The target is ribosomal protein S6 from Saccharomycetales.

Target sequence: MLYEIVGIARAVGKETATKETIEVLKTIGKQIIDNRGVVRDIKSWGIRPLPKIMKKHGDSYLYGSFFYLKFDASPGVQSEISRILRVDRRMIRSTVVKLGGESLKNTM

Starting nanobody, numbered sequentially like the target: QVQLQESGGGLVQAGGSLRLSCAASGTDFIIESGGWYRQAPGKERELVASITRSGSTNYADSVKGRFTISRDNAKNTVYLQMNSLKPEDTAVYYCAVLVVLKTDNGLVELYWGQGTQVTVSS

Backbone model:
Amino acid sequence: MLYEIVGIARAVGKETATKETIEVLKTIGKQIIDNRGVVRDIKSWGIRPLPKIMKKHGDSYLYGSFFYLKFDASPGVQSEISRILRVDRRMIRSTVVKLGGESLKNTM
Amino acid sequence: QVQLQESGGGLVQAGGSLRLSCAASGTDFIIESGGWYRQAPGKERELVASITRSGSTNYADSVKGRFTISRDNAKNTVYLQMNSLKPEDTAVYYCAVLVVLKTDNGLVELYWGQGTQVTVSS
Repeated sequence: MLYEIVGIARAVGKETATKETIEVLKTIGKQIIDNRGVVRDIKSWGIRPLPKIMKKHGDSYLYGSFFYLKFDASPGVQSEISRILRVDRRMIRSTVVKLGGESLKNTM
Repeated sequence: QVQLQESGGGLVQAGGSLRLSCAASGTDFIIESGGWYRQAPGKERELVASITRSGSTNYADSVKGRFTISRDNAKNTVYLQMNSLKPEDTAVYYCAVLVVLKTDNGLVELYWGQGTQVTVSS
């Protein structure tokens, strides 16, 4: 099944934010690959101001590092990735969308 | 932006060897990770091999011991050495690279090659 994730990682200094975003992407990318999935697209949009102060893992954030991931995986793998992102101390927020049965366009 | 050029595919007899190359070109980037995927007709695309910036590698079970992934950072190139080729290895091989762009934000992007055909005859 085809999924998209938009994630917001914490932004602690410019170089550290890039490194942490890459490490998060590698962690979930490895989970996808190890479970017979395919990573189709990765993009980052850099450090951006948040629309309001967001609190996560005991800290408050005014900025976040935005990234996008498109991948094929089973629903079980997607659920585990969502759980990983929810508990990862480097993550502020993540949103997962299933493609092809939702409002998003199916590009088959 | 980054562009990928794949080469080294073709027709080879079973038991033979091929070396695939994936050269990345563009301005101000670093390859964070590189890999090779393959897709046979009617099959799903699968990972063959991957390599990180630190040199850590991963291989599909079906190719372990026969294929070797490597990278040359000076040439921004990722290689796949394919030895002891079997008809089952026949597929289109795609290079994929995760790139860090040298901008103020250090943007990250995944690039795919166009694919190169590998055909192994018996």

Every structure and outcome here comes from computer prediction, and no binding was measured.

## Candidate 1

Problem: Binder L110, in CDR3, rests against target D41 and I42 and shares a backbone hydrogen bond with I42. What does L110S do to predicted affinity?

Solution: It reduces it sharply, and the model cannot place the binder reliably. Serine keeps the backbone groups, so the likely loss is leucine's hydrophobic cover over the target strand.

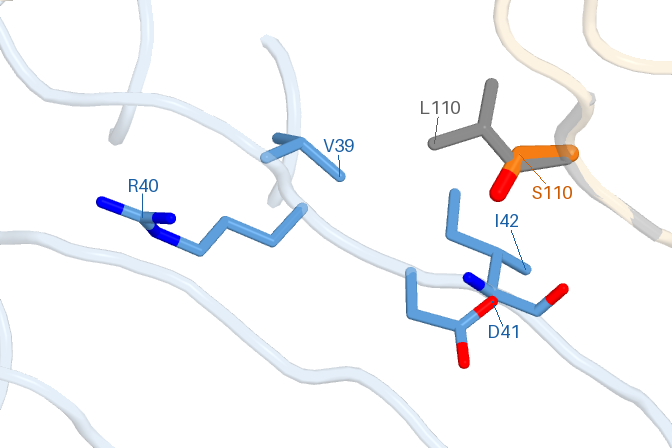
L110S overlaid on the parent's pose near target V39 to I42, with the old side chain gray, the new one orange and target residues blue. In every panel, a dashed line is a polar contact in that particular model; the text counts only contacts that most of the models share.

## Candidate 2

Problem: Binder G106, in CDR3, only grazes target T18. True or false: G106N and the parent are predicted to bind about equally?

Solution: False; the variant is predicted to bind better and becomes the parent. N106 meets target K14 and T18, and binder T103 gains a backbone hydrogen bond to K14. A side chain probably supplies contact that glycine cannot.

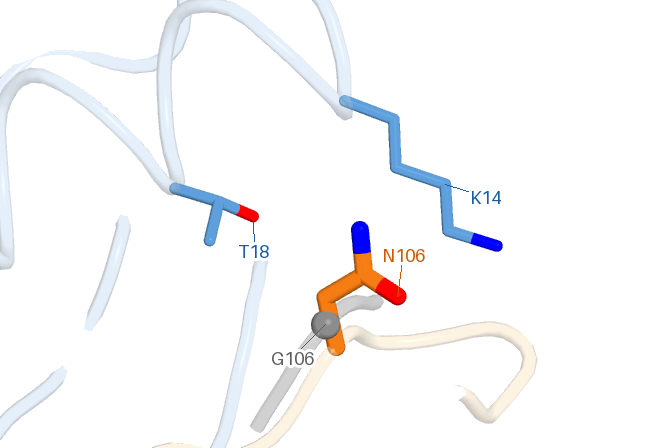
G106N beside target K14 and T18.

## Candidate 3

Problem: Binder L110 still lies against target D41 and I42. Does L110R help, hurt or leave predicted binding unchanged?

Solution: It hurts badly, leaving no trustworthy pose. Arginine might in principle pair with target D41, but its failure alongside serine suggests that this site needs a nonpolar side chain.

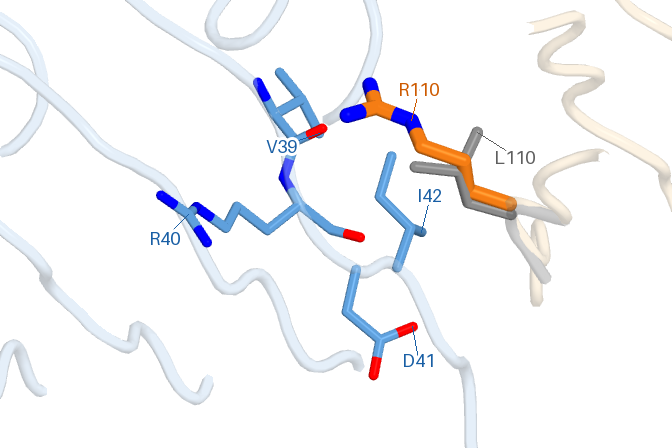
L110R overlaid on the parent's pose near target V39 to I42.

## Candidate 4

Problem: Binder N105, in CDR3, sits against target G46. Is N105D expected to bind worse?

Solution: Yes, far worse, with no dependable pose. Aspartate has nearly the same shape, so the new charge or the lost amide hydrogen bond donor may be responsible.

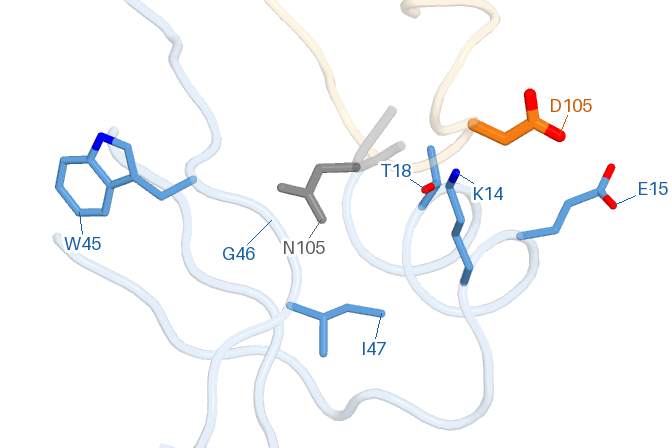
N105D overlaid on the parent's pose near target K14, E15, T18 and G46.

## Candidate 5

Problem: Binder L107, in CDR3, leans on target W45. Before we order L107Y, does it hurt predicted binding?

Solution: Yes, severely, and the binder's placement becomes uncertain. Aromatic rings can stack with tryptophan, but tyrosine may be unable to match leucine's fit here.

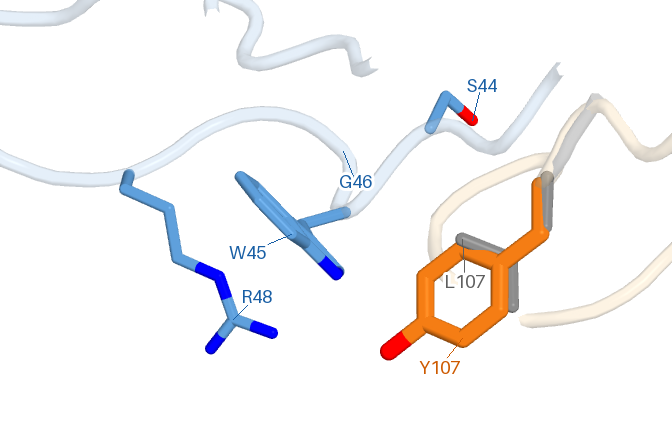
L107Y near target S44, W45, G46 and R48.

## Candidate 6

Problem: Binder N106 touches target K14 and T18. Is the predicted effect of N106P enhancing, neutral or detrimental?

Solution: Detrimental, and no reliable pose emerges. Proline removes the amide and restricts the backbone, which may not suit the loop in this parent, though there are no contacts to confirm it.

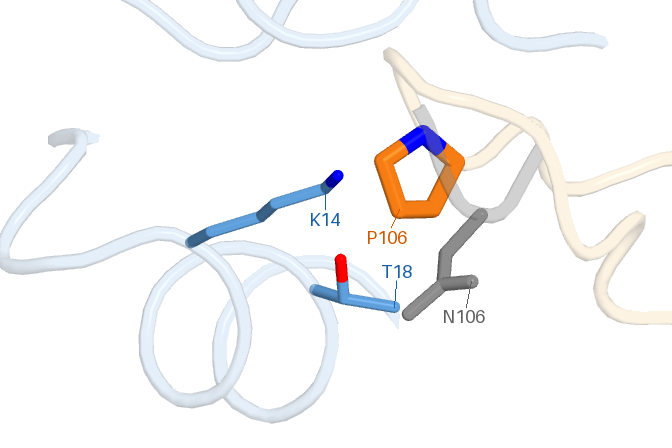
N106P beside target K14 and T18.

## Candidate 7

Problem: Binder N58, in CDR2, has no consistent contact with the target. What does N58R do to computed affinity?

Solution: It raises it, and the edit joins G106N in the parent. R58 forms a salt bridge with D34 on a target helix. That probably outweighs both the nearby positive charge of target K30 and the loss of binder T103's hydrogen bond to target K14.

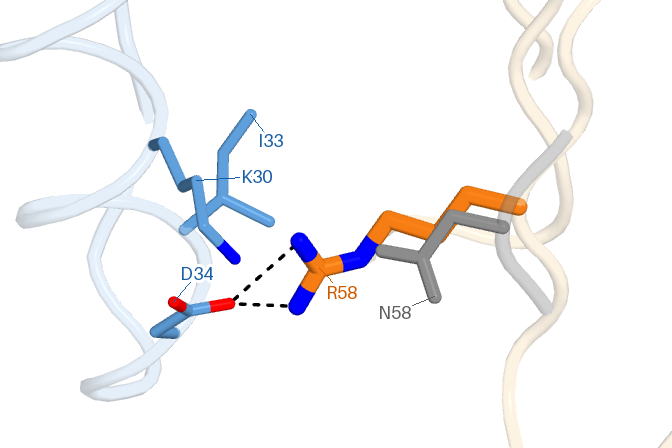
N58R near target K30, I33 and D34.

## Candidate 8

Problem: Binder L107 contacts target W45. True or false: L107I and the parent have about equal predicted affinity?

Solution: False; the variant is predicted to bind far worse. The pose moves, and I107 no longer rests on target W45, only brushing S44. Isoleucine is the same size but branches nearer the backbone, so shape seems to matter beyond hydrophobicity.

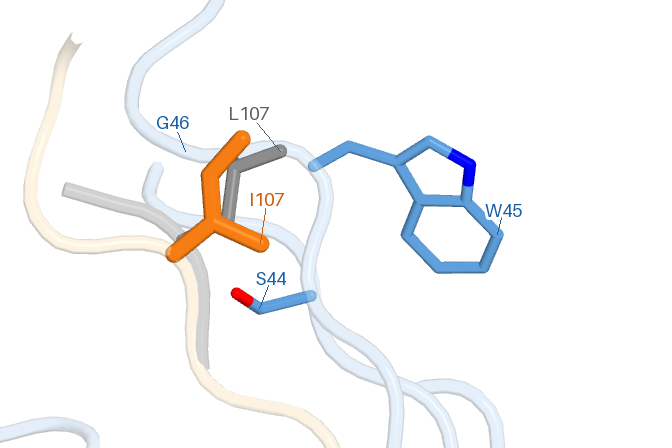
L107I near target S44, W45 and G46.

## Candidate 9

Problem: Binder E32, in CDR1, lies against target I22 and K26 and makes a salt bridge with K26. How does E32D rate in the predictions: helpful, harmful or neutral?

Solution: Very harmful, and the model settles on no pose. The charge survives, but aspartate is one carbon shorter and may not reach the lysine.

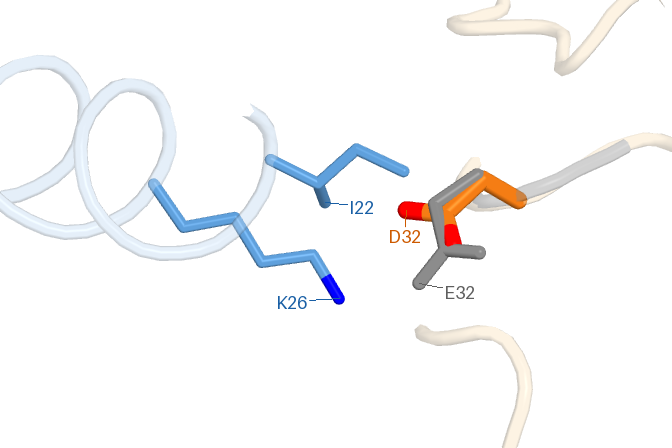
E32D overlaid on the parent's pose by target I22 and K26.

## Candidate 10

Problem: Binder E32 touches target I22 and pairs with K26. Is E32Y predicted to bind worse?

Solution: Yes, much worse, without a credible pose. Tyrosine has length but cannot form the salt bridge, so reach alone appears insufficient.

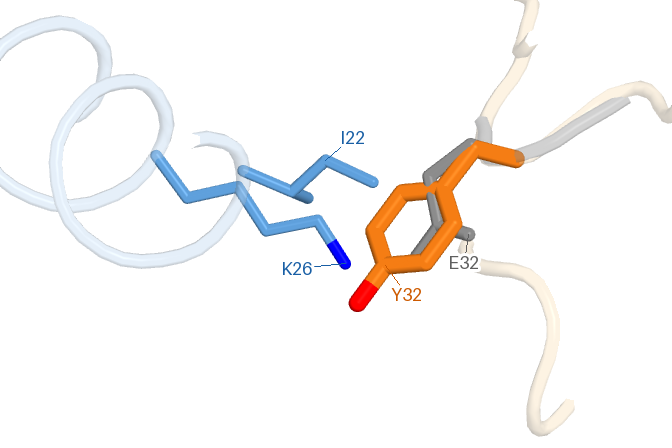
E32Y overlaid on the parent's pose by target I22 and K26.

## Candidate 11

Problem: Binder V108, in CDR3, contacts target I22 while its backbone hydrogen bonds to target S44. Would ordering V108W cost us predicted binding?

Solution: Yes, a great deal, and the pose is unreliable. With the backbone held against the target strand, so large a ring probably has nowhere to go.

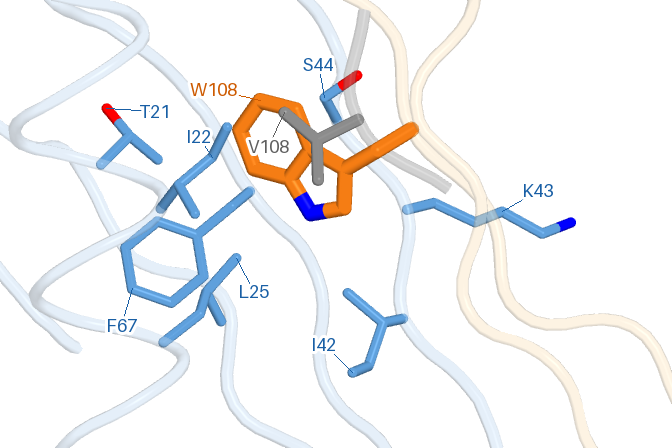
V108W among target T21, I22, L25, I42, S44 and F67.

## Candidate 12

Problem: Binder D104, in CDR3, has a backbone hydrogen bond to target K14. How would you classify D104F's modelled effect: enhancing, neutral or detrimental?

Solution: Strongly detrimental, with no convincing placement. A backbone contact does not readily explain this; perhaps aspartate helps shape the loop, or its charge suits the neighboring lysine.

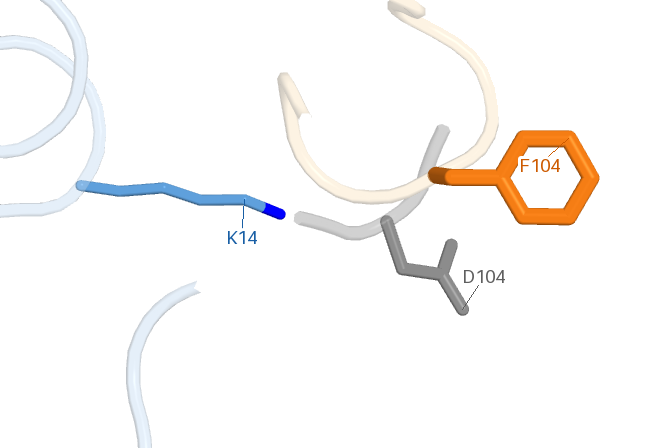
D104F overlaid on the parent's pose by target K14.

## Candidate 13

Problem: Binder L107 rests on target W45. What happens to predicted affinity with L107K?

Solution: It falls steeply. K107 only skims target S44, and binder D104 loses its hydrogen bond to target K14. Like tyrosine and isoleucine, lysine apparently cannot reproduce leucine's fit.

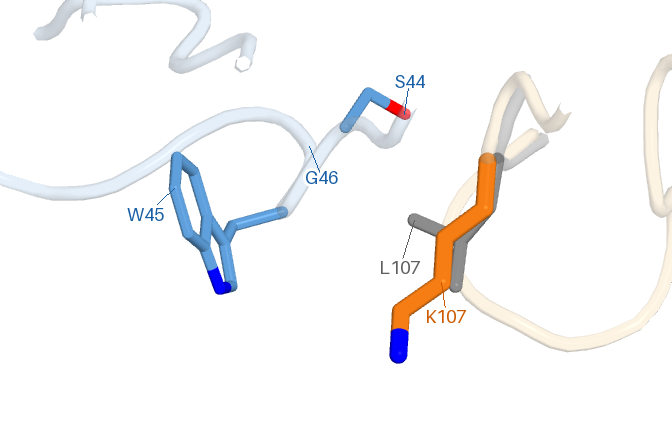
L107K near target S44, W45 and G46.

## Candidate 14

Problem: Binder E32 meets target I22 as well as its charge partner K26. True or false: E32V is expected to bind about as well as the parent?

Solution: False; it is predicted to bind far worse, and its pose is uncertain. Valine might suit target I22, but it lacks both the length and the charge to pair with K26.

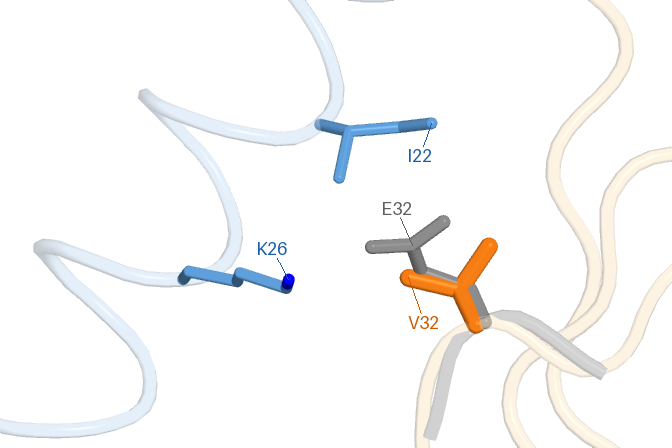
E32V overlaid on the parent's pose by target I22 and K26.

## Candidate 15

Problem: Binder V100, in CDR3, makes only light contact with target T18 and I22. Is V100M predicted to help, hurt or do neither?

Solution: It hurts greatly, yielding no dependable pose. Such light contacts do not explain the loss. Valine's compact, branched shape may support the loop itself.

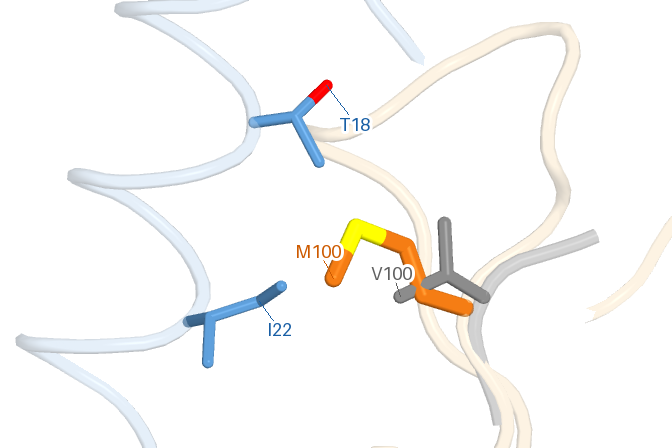
V100M overlaid on the parent's pose by target T18 and I22.

## Candidate 16

Problem: Binder E32 sits by target I22, salt-bridged to K26. Does the model expect E32L to bind worse?

Solution: Yes, far worse, and it cannot position the binder with confidence. Taken together, the four replacements suggest that this site needs glutamate's combination of charge and reach.

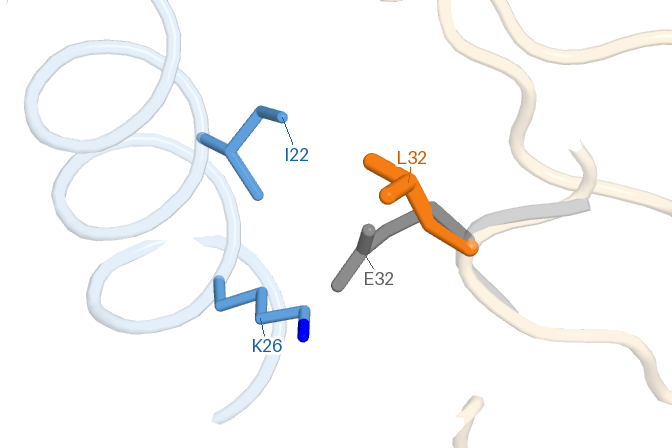
E32L overlaid on the parent's pose by target I22 and K26.

## Candidate 17

Problem: Binder V108 touches target I22 and bonds through its backbone to target S44. Before V108I goes on the order sheet, does it hurt predicted binding?

Solution: No, it helps, and it is carried forward. I108 keeps the backbone bonds and now contacts target T18, T21, I22 and S44. Elsewhere, binder K102 gains a salt bridge with target E15, while binder T103 and N106 renew contact with target K14. The space seems to welcome one extra carbon, though not tryptophan's bulk.

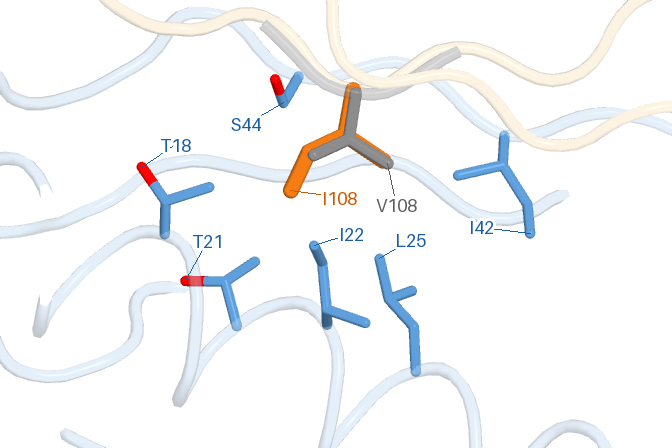
V108I among target T18, T21, I22, L25, I42 and S44.

## Candidate 18

Problem: In a parent now carrying N58R and V108I, binder N106 touches target K14 and T18 and hydrogen bonds to E15 and T18. Is N106P predicted to be enhancing, neutral or detrimental here?

Solution: Enhancing, and the edit is kept. The pose shifts, with P106 against target T16 and its backbone bonded to target T18. Binder N105 gains contact with target T18 and a hydrogen bond to the backbone of target A17, and binder L107 settles on target S44. Three binder contacts disappear: E32 with target I22, framework L47 with target I33, and the K102 salt bridge with target E15.

The same edit lost in candidate 6. N58R, V108I or both may allow an arrangement in which proline's rigidity pays off, but their roles are not separated.

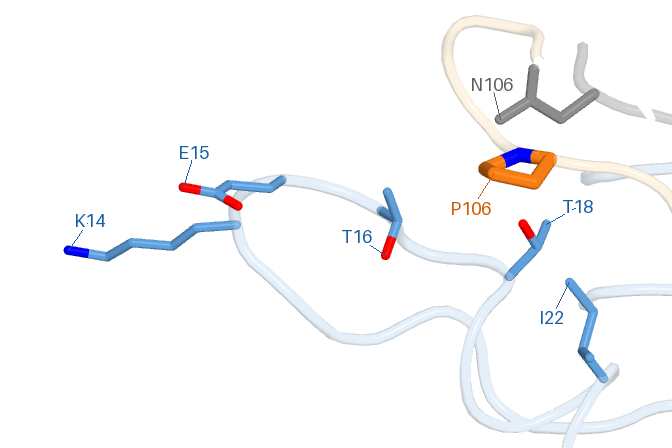
N106P near target K14, E15, T16, T18 and I22.

## What the target wants

The best design is candidate 18, N58R+G106P+V108I relative to the start. It is predicted to bind far better than the starting nanobody, with a confidently modelled interface.

Final sequence: QVQLQESGGGLVQAGGSLRLSCAASGTDFIIESGGWYRQAPGKERELVASITRSGSTRYADSVKGRFTISRDNAKNTVYLQMNSLKPEDTAVYYCAVLVVLKTDNPLIELYWGQGTQVTVSS

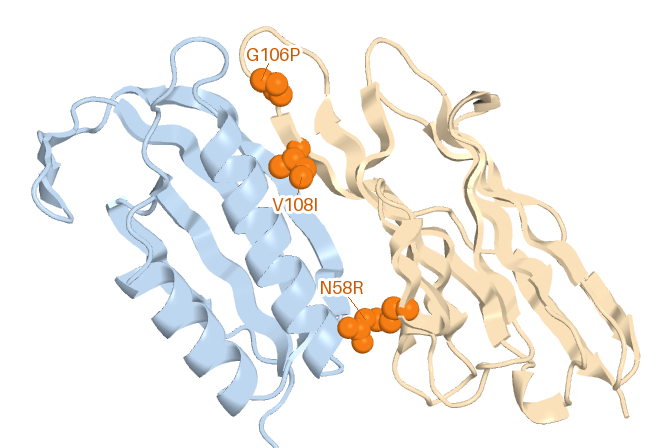
The final complex, with the target pale blue, the binder pale orange and side chains that differ from the start as orange spheres.

The predictions favor a CDR3 that runs along the target's strand, with backbone hydrogen bonds from binder I108 to target S44 and binder L110 to target I42, extended by framework W112 bonding to the backbone of target R40. Closely fitted hydrophobic side chains accompany this pairing: binder L98 and L110 on target I42, and isoleucine at 108 against target I22. Leucine is preferred at binder 107, although its partner changes from target W45 to S44 in the final pose.

Salt bridges join binder E32 to target K26, R58 to target D34, and E109, never varied, to target K43. Near target T16 to T18, the model favors asparagine at binder 105 and proline at 106, the latter only in the parent carrying N58R+V108I.

In the binder, the predictions argue against polar replacements at 110, tryptophan's bulk at 108, a negative charge at 105, and shortening or neutralizing E32. They also discourage V100M and D104F, for less certain reasons. Even conservative swaps such as E32D and L107I are costly in the model, so a side chain's length and branching deserve as much attention as its chemical class.